Target, a NifU-like protein from Bacillota: MENIDIIQQIKDTLDKIRPFIVRDGGDIEFSRFDEKSGIVYIKFLGACVGCGMIDDTLSLGISTILQEEVPGVTKVEIDPDSIPPAINDFNFEDLN

Starting binder, a nanobody numbered sequentially along the chain shown: QVKLEESGGGLVQAGGSLRLSCAASERISDYAPLAWFRQAPGAEREFVAVIISGLDPTYYADSVKGRFTISRDNAKVTVYLQMNNLKREDTAVYFCAVLRQSGDFRSAEAYDYWGQGTQVTVSS

Folding the sequences together gives this model.
């Protein structure tokens, strides 16, 4: 019995919804999947990065879709490594 | 706080159609999942349909697939449920709801914002 490639299913599902996000001026990219928790991490790109409301509500919409389309997915979160370097813009560039 | 109000319920003969409406008191994001649930007497609330209009998809409970259609008015904050080929087992109070937190969208426990419900009664 072959196991279904859950990461490929995630990517296929994200590809189906990307055009709607691109239409709105943003983009998304798969980052990783934690099999133990069922959490999918994604990166928000473009105009989505600058819109805090899109971050939360868009993640919720994507999570709903992924839970239905890909068995084993429980939640979607923003990849913490993709958060803009507010630290670099904020305080941690004060000594160059 | 969002307020939801369902309307369009009533008495209908089996095989007939009804269109339910859910009006929101304020605009809801196109990315927010909007759902219909129903509750028959003595039963738990059960999932009927969900729409995420800004991302395109709609999903349905197996019991209503092919008969019910969820939609949203692009210009207004209104969600519709078109119910065709109604059956006696569709008799229930129908509720609309908004998902505001990550959770199982098929579980009523995931939803914090509910309308008061509208009665649908299907007779022979």
């Amino acid at each position: 019995m072959e196991n279904i490639d859950i990461i490929q299913q995630i990517k296929d599902t994200l590809d189906k919804i990307r055009p709607f996000i691109v239409r709105d001026g943003g983009d998304i990219e798969f980052s990783r999947f934690d099999e133990k928790s069922g959490i999918v991490y994604i990166k928000f790109l473009g105009a989505c990065v600058g819109c805090g409301m899109i971050d939360d509500t868009l993640s919720l919409g994507i999570s709903t879709i992924l839970q239905e389309e890909v068995p084993g997915v429980t939640k979607v979160e923003i990849d913490p490594d993709s958060i803009p370097p507010a630290i670099n813009d904020f305080n941690f560039e004060d000594l160059n | 706080q969002v307020k939801l109000e369902e309307s369009g319920g009533g008495l209908v003969q089996a095989g007939g159609s009804l269109r339910l409406s859910c009006a929101a008191s304020e605009r809801i994001s196109d990315y927010a999942p909007l759902a219909w649930f129903r509750q028959a007497p003595g039963a738990e609330r059960e999932f009927v349909a969900v729409i995420i209009s800004g991302l395109d998809p709609t999903y349905y409970a197996d019991s209503v697939k092919g008969r019910f259609t969820i939609s949203r008015d692009n210009a207004k904050v209104t969600v519709y449920l078109q119910m065709n080929n109604l059956k006696r087992e569709d008799t229930a109070v129908y509720f609309c709801a908004v998902l505001r937190q990550s959770g199982d969208f098929r579980s009523a426990e995931a939803y914090d914002y509910w309308g008061q419900g509208t009665q649908v009664t299907v007779s022979s």

Nothing here is measured in the laboratory; the structures and the effects on binding are all computational predictions.

## Trial 1: L99F

Problem: In the binder's CDR3, L99 is replaced by F, trading a branched aliphatic side chain for an aromatic one. Does the parent gain from it?

Solution: No, the variant is predicted to bind more weakly, and the parent stays. L99 rests against the target's L60, and F99 keeps that contact, so position 99 itself does not explain the loss. Elsewhere, the binder's I52 gains the target's I65, while Y59 loses its contacts with I65 and E69. That weaker hold by Y59 may be part of the cost.

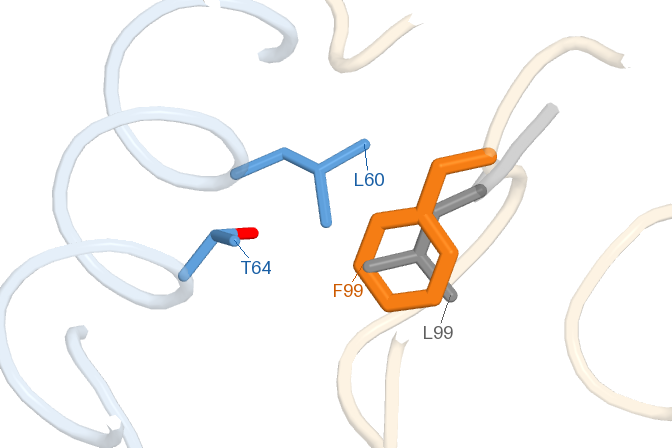
Close-up of L99F, with the old side chain gray, the new one orange, and target residues L60 and T64 blue. In every panel, a dashed line is a polar contact in that particular model; the discussion ignores those that don't recur across predictions.

## Trial 2: G103L

Problem: Also in CDR3, G103 becomes L, so a residue with no side chain gains a greasy one. What does the prediction make of it?

Solution: Very little: the variant comes out level with the parent, which is kept. The backbone of G103 hydrogen-bonds to the target's Q67, and L103 only grazes that residue. Around it, P33 swaps the target's T64 for G61, S102 gains a hydrogen bond to S63, and Y59 loses its packing against E69. The gains and losses probably offset each other.

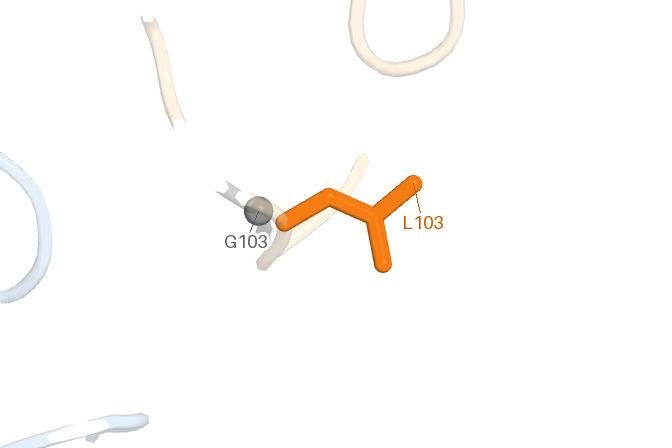
Close-up of G103L; no target residue lies close enough to be drawn.

## Trial 3: P33F

Problem: In CDR1, P33 is replaced by F, a larger aromatic residue. Can the interface take it?

Solution: The variant underperforms badly in silico, and the parent is unchanged. P33 sits against the target's L60 and T64. With F33 the model no longer settles on a reliable arrangement, so there are no new contacts to read. The likeliest reason is size: a bulky ring may not fit where the compact proline does.

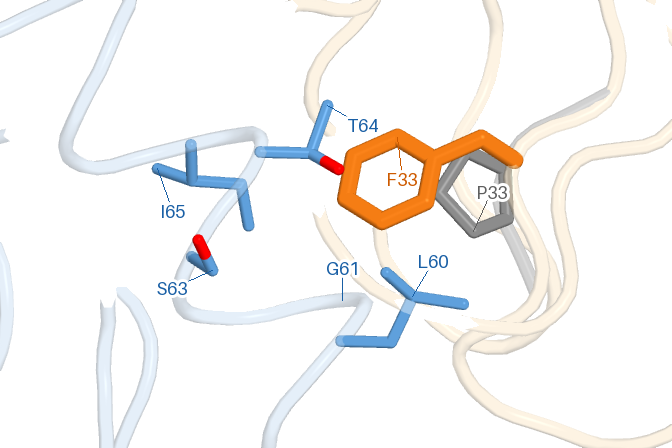
Close-up of P33F, laid onto the earlier design's pose, with target residues L60, G61, S63, T64 and I65.

## Trial 4: A32R, G54R, D56F, Y59M

Problem: Four substitutions arrive together: A32R in CDR1, and G54R, D56F and Y59M in CDR2. Where does this leave the binder?

Solution: Far behind the parent in the prediction, so none of the four is carried forward. In the parent, A32 lightly touches the target's T57, G54 lies near F20 and R23, D56 rests on F20, and Y59 contacts I65, E68 and E69, with a hydrogen bond to E69. The variant has no dependable modelled pose, and the blame cannot be divided. One plausible contributor is R54, which would bring positive charge close to the target's own R23.

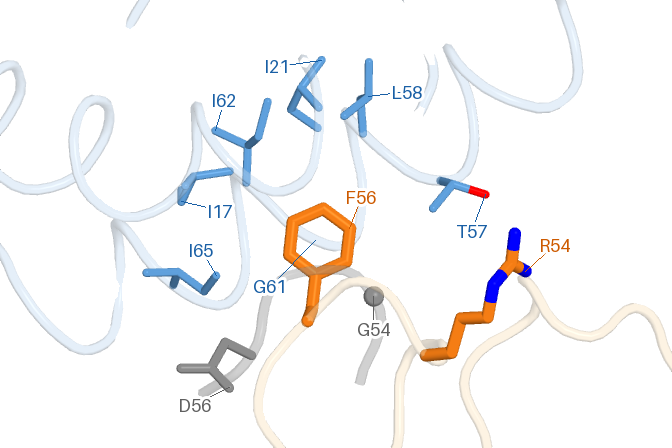
Close-up of G54R and D56F, with target residues I17, I21, T57, L58, G61, I62 and I65.

## Trial 5: Y31R, G54A, D56E, Y59W

Problem: Another group of four is tried on the same parent: Y31R in CDR1, with G54A, D56E and Y59W in CDR2. Is this set any easier to accommodate?

Solution: The modelled interaction gets much weaker, and the parent remains in place. Y31 hydrogen-bonds to the target's D24 and lies against T57 and L58; the other three positions have the roles described in trial 4. Once more the prediction offers no trustworthy pose. R31 gives up an aromatic ring beside T57 and L58, which may hurt, but nothing here separates it from its three companions.

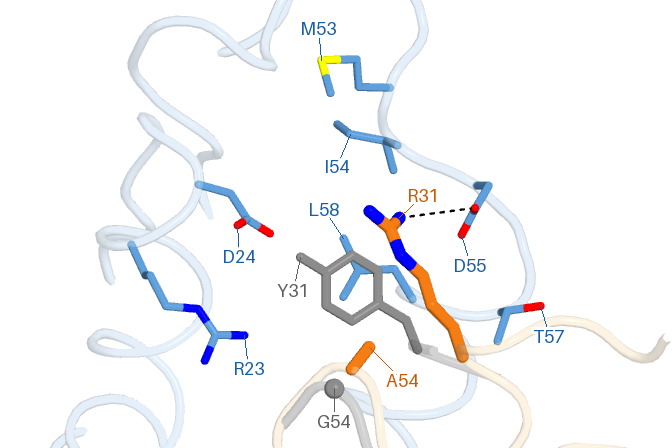
Close-up of Y31R and G54A, with target residues R23, D24, M53, I54, D55, T57 and L58.

## Trial 6: L55D

Problem: In CDR2, L55 becomes D, a single exchange of a hydrophobic side chain for a negatively charged one. How much does it matter?

Solution: A great deal: the variant is predicted to bind far more weakly, and the parent stands. L55 nestles among the target's I21, L58, G61, I62 and I65, a mostly greasy set of neighbors. No reliable pose is found for D55. A charged side chain is probably costly to bury in such surroundings, and since this is the only edit, the loss belongs to it.

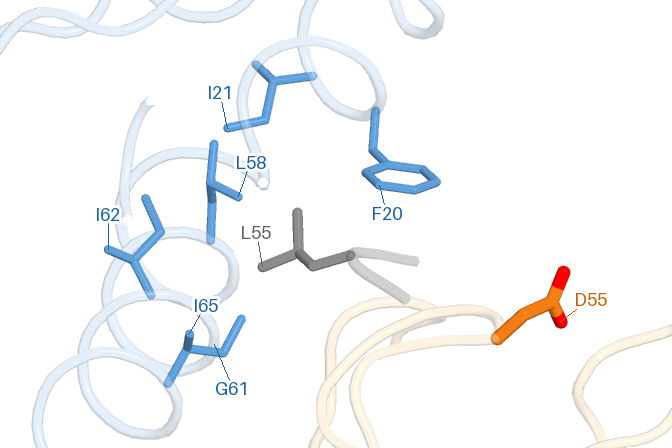
Close-up of L55D, laid onto the earlier design's pose, with target residues F20, I21, L58, G61, I62 and I65.

## Trial 7: Y31I, P33I, D56E, R100I

Problem: Three loops change at once, with Y31I and P33I in CDR1, D56E in CDR2 and R100I in CDR3. Does the more hydrophobic surface help?

Solution: This variant falls far behind in the prediction, leaving the parent as it was. Y31 holds the target's D24 by a hydrogen bond, P33 covers L60 and T64, D56 meets F20, and R100 only brushes L60. The new side chains cannot be placed with confidence. I31 has no polar group with which to replace the bond to D24, a likely cost, though the trial cannot say how large.

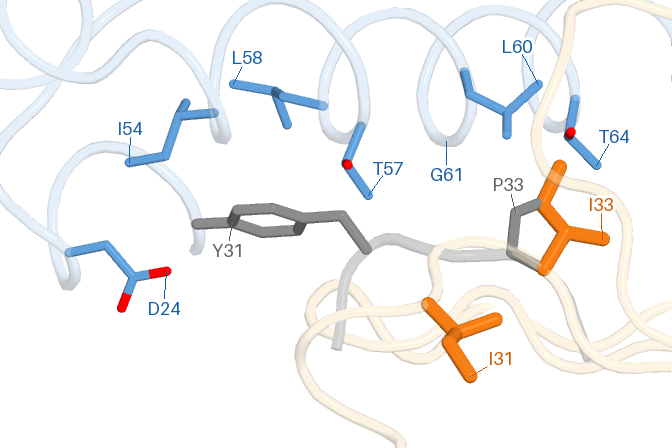
Close-up of Y31I and P33I, laid onto the earlier design's pose, with target residues D24, I54, T57, L58, L60, G61 and T64.

## Trial 8: S102Q

Problem: In CDR3, S102 is replaced by Q, which is also polar and uncharged but longer. What does the extra length do?

Solution: The variant comes out ahead in the prediction and becomes the new parent. S102 touches only the target's K75. Q102 keeps K75, adds L60 and S63, and its side chain hydrogen-bonds to the backbone of V76. The probable reason is reach: a longer polar side chain can contact more of the target and still form a hydrogen bond.

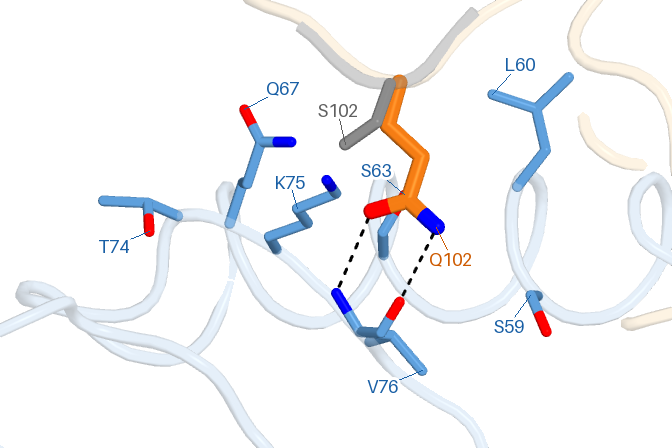
Close-up of S102Q, with target residues S59, L60, S63, Q67, T74, K75 and V76.

## Trial 9: Y59N

Problem: On the parent that now carries Q102, Y59 in CDR2 becomes N, a smaller polar residue without a ring. Can N do the work of Y?

Solution: It cannot, according to the model: predicted binding is much weaker, and the parent is retained. Y59 contacts the target's I65, E68 and E69 and hydrogen-bonds to E69. N59 keeps only E68, though it does form a hydrogen bond there. I52 gains G61 and I65, which evidently does not compensate. The smaller side chain probably covers too little of this patch.

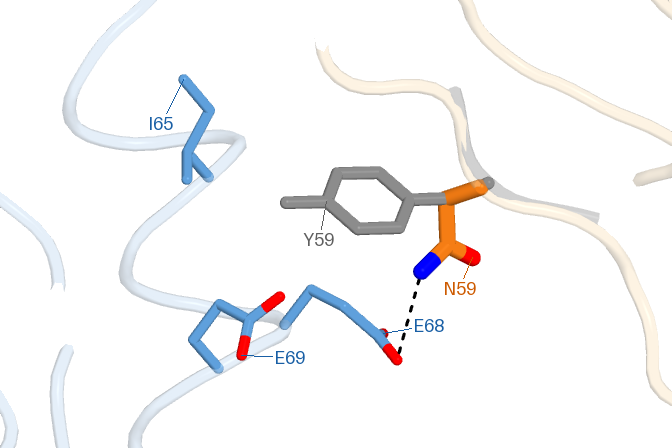
Close-up of Y59N, with target residues I65, E68 and E69.

## Trial 10: D104P

Problem: D104, in CDR3, is replaced by P, removing a negative charge. Does a residue at the margin of the interface matter?

Solution: It does here: the substitution is computed to be favorable, and P104 joins Q102 in the new parent. The contacts say little about why, since D104 and P104 both make only slight contact with the target's Q67. Charge offers a tentative explanation, because the target's acidic E68 and E69 follow directly after Q67 and may disfavor an acidic neighbor.

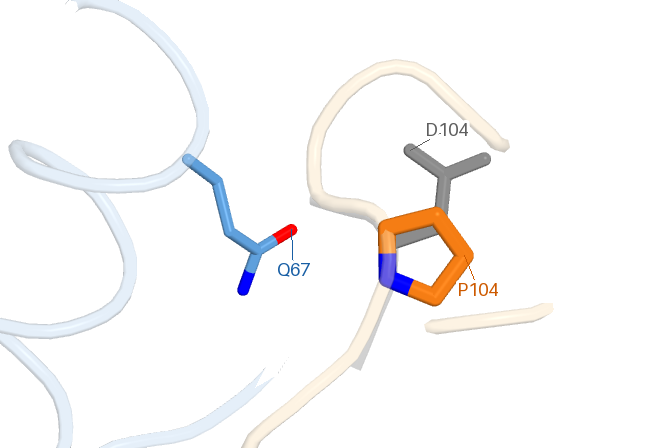
Close-up of D104P, with target residue Q67.

## Trial 11: Y31W, L55N, D56N, F105I

Problem: Four positions change: Y31W in CDR1, L55N and D56N in CDR2, and F105I in CDR3. Does a larger ring at 31 carry the group?

Solution: The variant underperforms in silico, and the parent is kept. W31 spreads over the target's I17, F20, I21, T57, L58 and G61, but the hydrogen bond from Y31 to D24 is gone. L55 had been touching I17, I21, L58, G61, I62 and I65, whereas N55 meets only F20. N56 loses the F20 contact of D56, I105 keeps T64 and E68 as F105 did, and I52 gains I65. Putting polar N in a greasy site is a likely cost, but the edits are not separated.

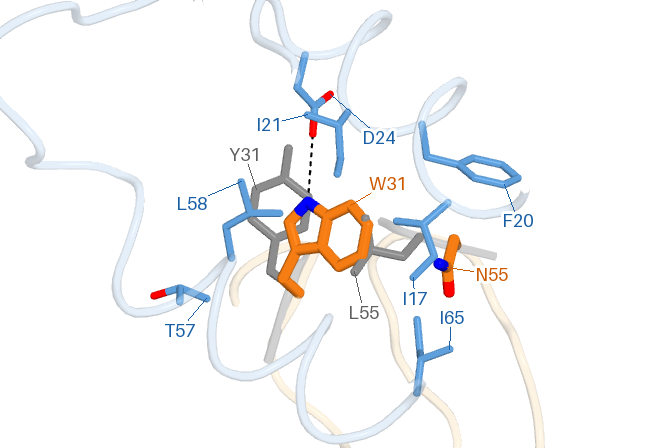
Close-up of Y31W and L55N, with target residues I17, F20, I21, D24, T57, L58 and I65.

## Trial 12: I28L, I52L, Q101F, Q102S

Problem: The next set combines I28L in CDR1, I52L in CDR2, and Q101F and Q102S in CDR3. How does the parent respond?

Solution: The modelled interaction becomes much weaker, so the parent does not change. I28 has no lasting contact with the target, I52 rests on T64, and Q101 is only near L60. Q102 reaches L60, S63 and K75 and bonds to the backbone of V76. The variant yields no pose worth reading. S102 is probably too short to replace what Q102 does, but the other three edits may also contribute.

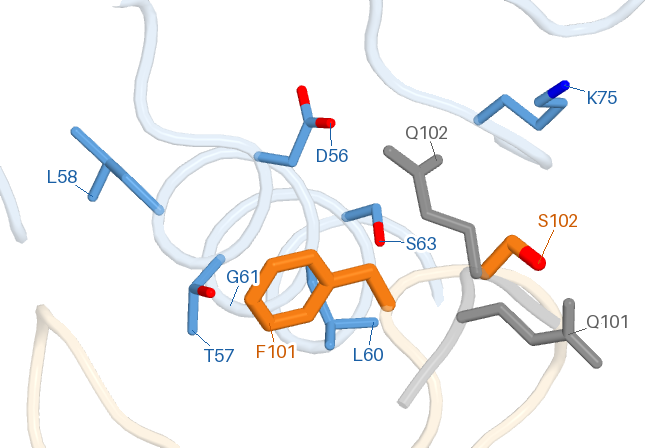
Close-up of Q101F and Q102S, laid onto the earlier design's pose, with target residues D56, T57, L58, L60, G61, S63 and K75.

## Trial 13: Q102V

Problem: Only Q102 changes this time, to V, which is shorter and nonpolar. Is a hydrophobic side chain as good in this part of CDR3?

Solution: The prediction puts the variant behind, and the parent keeps Q102. V102 still touches the target's S63 and K75, but it loses L60 and the hydrogen bond to the backbone of V76. Valine's side chain cannot hydrogen-bond, which probably accounts for much of the drop.

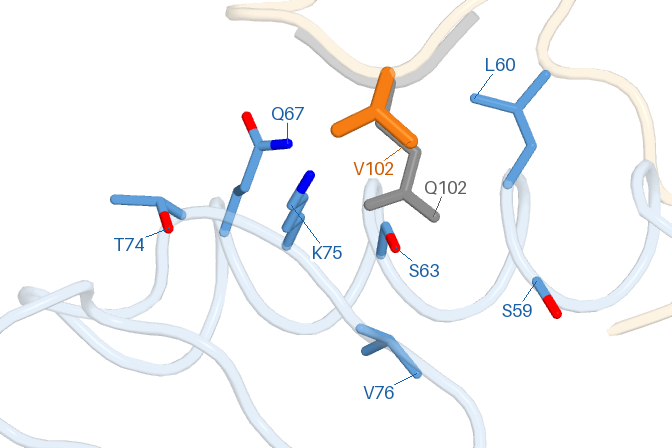
Close-up of Q102V, with target residues S59, L60, S63, Q67, T74, K75 and V76.

## Trial 14: I28L, I52L, Q102S, F105Y

Problem: I28L, I52L and Q102S return, now joined by F105Y in CDR3 instead of a change at 101. Does the new partner alter the picture?

Solution: Predicted binding is again far weaker, and the parent holds. F105 contacts the target's T64 and E68, and the roles of I28, I52 and Q102 are as in trial 12. No reliable arrangement emerges for the new side chains. The shortened residue at 102 is a reasonable suspect, yet the three shared edits never appear apart from one another, so the cause stays open.

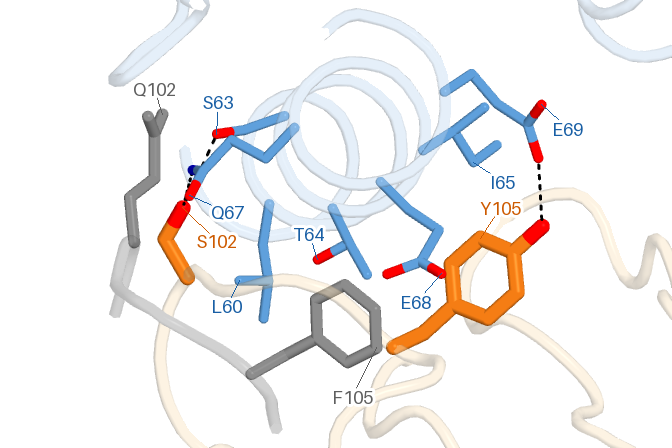
Close-up of Q102S and F105Y, with target residues L60, S63, T64, I65, Q67, E68 and E69.

## Trial 15: A32V, D56E, P57V, G103R

Problem: This variant joins A32V in CDR1, D56E and P57V in CDR2, and G103R in CDR3. What is their combined effect?

Solution: Together they outperform the parent in silico, and all four are carried forward. V32 sits firmly on the target's T57 and L60, where A32 had only a slight contact with T57. E56 keeps F20 and adds a salt bridge with R23, and V57 keeps the I65 contact of P57. S29 gains a hydrogen bond to T57, the backbone of G54 gains one to R23, and I52 gains I65. Against this, R103 loses the backbone bond to Q67, L55 loses L58, and Y59 loses I65. The new pairing of opposite charges at R23 plausibly helps, but no single edit can claim the gain.

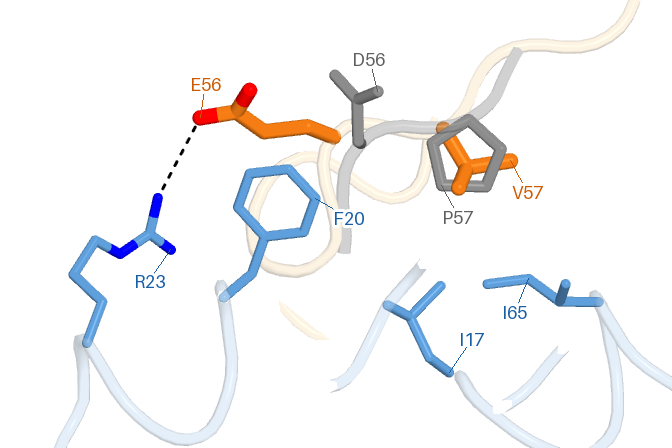
Close-up of D56E and P57V, with target residues I17, F20, R23 and I65.

## Trial 16: P104S

Problem: P104 in CDR3 becomes S, small, polar and uncharged. Does the parent depend on proline here?

Solution: Apparently not: the two are predicted to bind about equally well, and the parent is kept. S104 makes the same faint contact with the target's Q67 as P104, although L99 loses its contact with L60. Both residues are uncharged, which fits the idea that the absence of negative charge matters more here than proline itself.

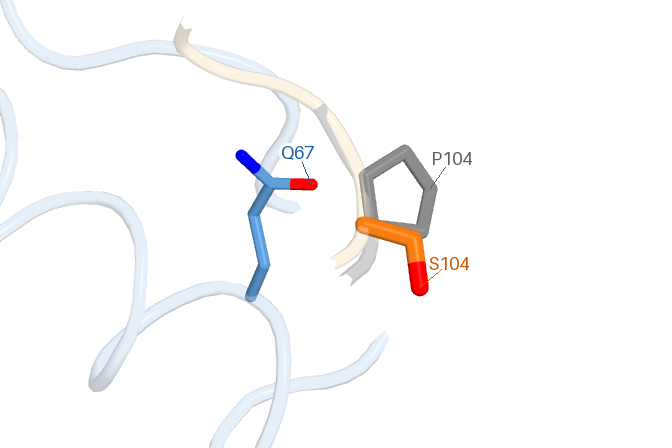
Close-up of P104S, with target residue Q67.

## Trial 17: G54Y

Problem: In CDR2, G54 is replaced by Y, adding a large side chain where there was none. Do more contacts mean a better binder?

Solution: Not in this case: the substitution is computed to be unfavorable, and the parent remains. Y54 touches the target's F20 and D24 and hydrogen-bonds to D24 and to the backbone of F20. In exchange, the backbone bond from G54 to R23 disappears, S29 loses T57 altogether, and Y31 loses its bond to D24. The bulk of Y54 probably disturbs neighbors that were already well placed.

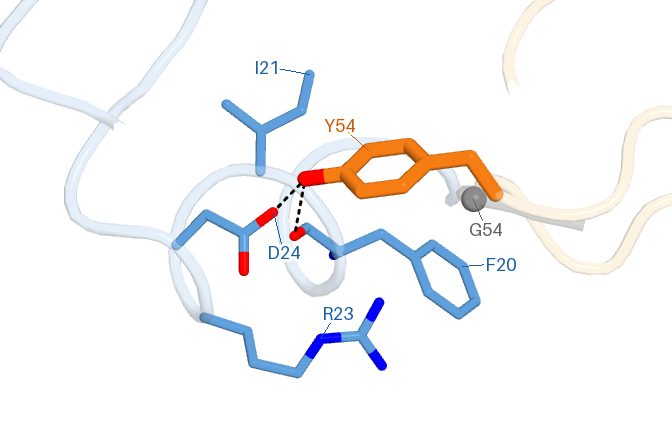
Close-up of G54Y, with target residues F20, I21, R23 and D24.

## Trial 18: L99Y

Problem: Position 99 in CDR3 is revisited, with L99 becoming Y, an aromatic residue that also carries a hydroxyl. Is it a fair exchange?

Solution: Roughly, yes: the prediction shows no real difference, and the parent retains L99. Y99 stays against the target's L60, and P33 gains G61. The backbone bond from G54 to R23, the contact of Y59 with E69 and that of Q102 with L60 are all lost. An aromatic ring is evidently tolerated here, so the weaker result for F99 cannot be put down to aromaticity alone.

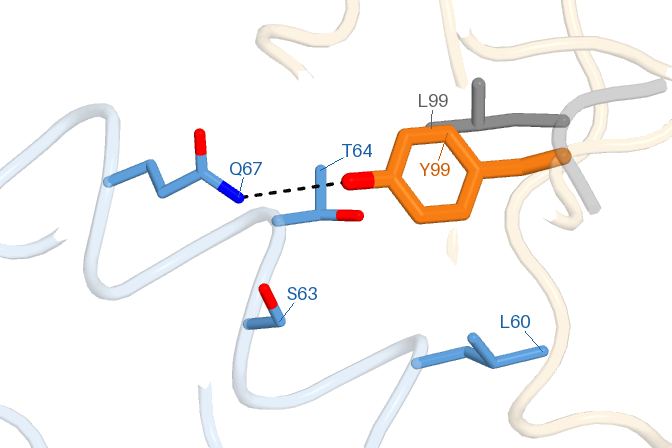
Close-up of L99Y, with target residues L60, S63, T64 and Q67.

## Trial 19: Y31R, V32I, P33L, R106H

Problem: Three neighbors in CDR1 change, Y31R, V32I and P33L, along with R106H in CDR3. Can the new set hold the same surface?

Solution: The variant is predicted to bind much more weakly, and the parent stays. R31 forms a salt bridge with the target's D55 and keeps T57, but loses D24 and L58. I32 has only a loose hold on T57 and L60, while L33 keeps L60 and T64. H106 loses the salt bridge that R106 makes with E68. Y59 gains I65, but S29 loses T57 and L55 loses I17. The missing charge pair at E68 is a likely cost, though not an isolated one.

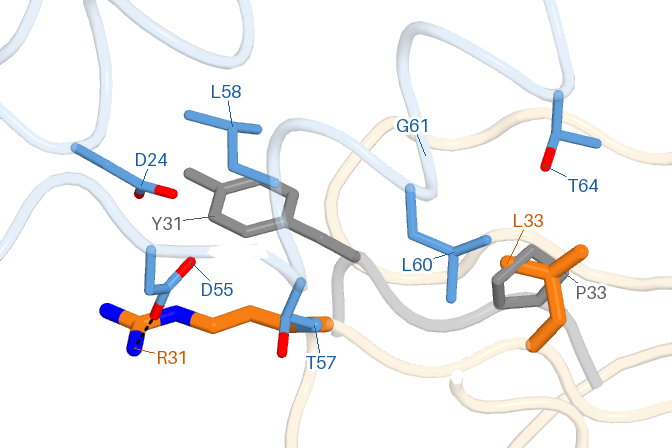
Close-up of Y31R and P33L, with target residues D24, D55, T57, L58, L60, G61 and T64.

## The final design

The best design overall is the variant from trial 15. It differs from the start by A32V, D56E, P57V, S102Q, G103R and D104P, and is predicted to bind far more tightly.

Final binder: QVKLEESGGGLVQAGGSLRLSCAASERISDYVPLAWFRQAPGAEREFVAVIISGLEVTYYADSVKGRFTISRDNAKVTVYLQMNNLKREDTAVYFCAVLRQQRPFRSAEAYDYWGQGTQVTVSS

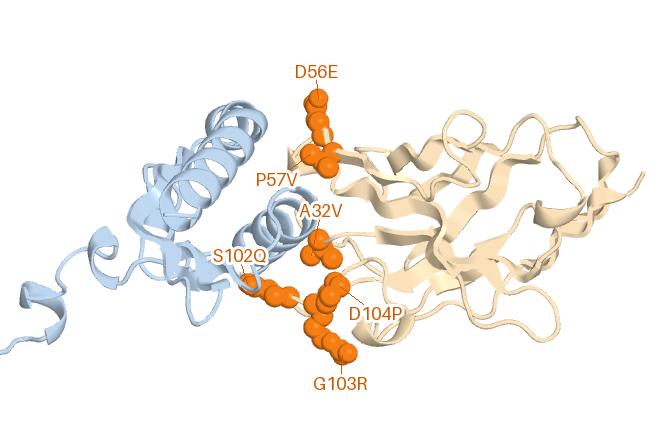
The whole final complex, target pale blue and binder pale orange, with the side chains that differ from the start as orange spheres.

## What this target wants from a binder

The predictions favor a hydrophobic side chain at 55, set among the target's I17, I21, G61 and I65. Aspartate alone is very costly there, and asparagine appears only in a weaker group. At 59 they favor tyrosine, which covers E68 and E69 and hydrogen-bonds to E69; asparagine falls far short, while methionine and tryptophan are seen only in failing groups.

Position 33 suits compact proline beside L60 and T64. Phenylalanine alone is very unfavorable, and isoleucine and leucine occur only in groups that lose. Position 54 seems best left as glycine, since tyrosine there displaces good contacts nearby.

At 102, a long, polar, uncharged side chain does best: glutamine beats both serine and valine. At 104, proline improves on aspartate and serine matches proline, so avoiding negative charge is the safer lesson. Leucine at 99 is sound; tyrosine equals it, and phenylalanine is weaker for reasons the contacts leave unclear.

Other lessons are less certain. Y31 beside D24 and R106 paired with E68 look worth keeping, but their replacements were tested only in groups. E56, facing R23, belongs to the best design, yet it also appears in two groups that fail, so its own value is unproven, as is that of V32, V57 and R103. Finally, extra contacts at one position are no guarantee: W31 and Y54 both gain them in variants predicted to be weaker.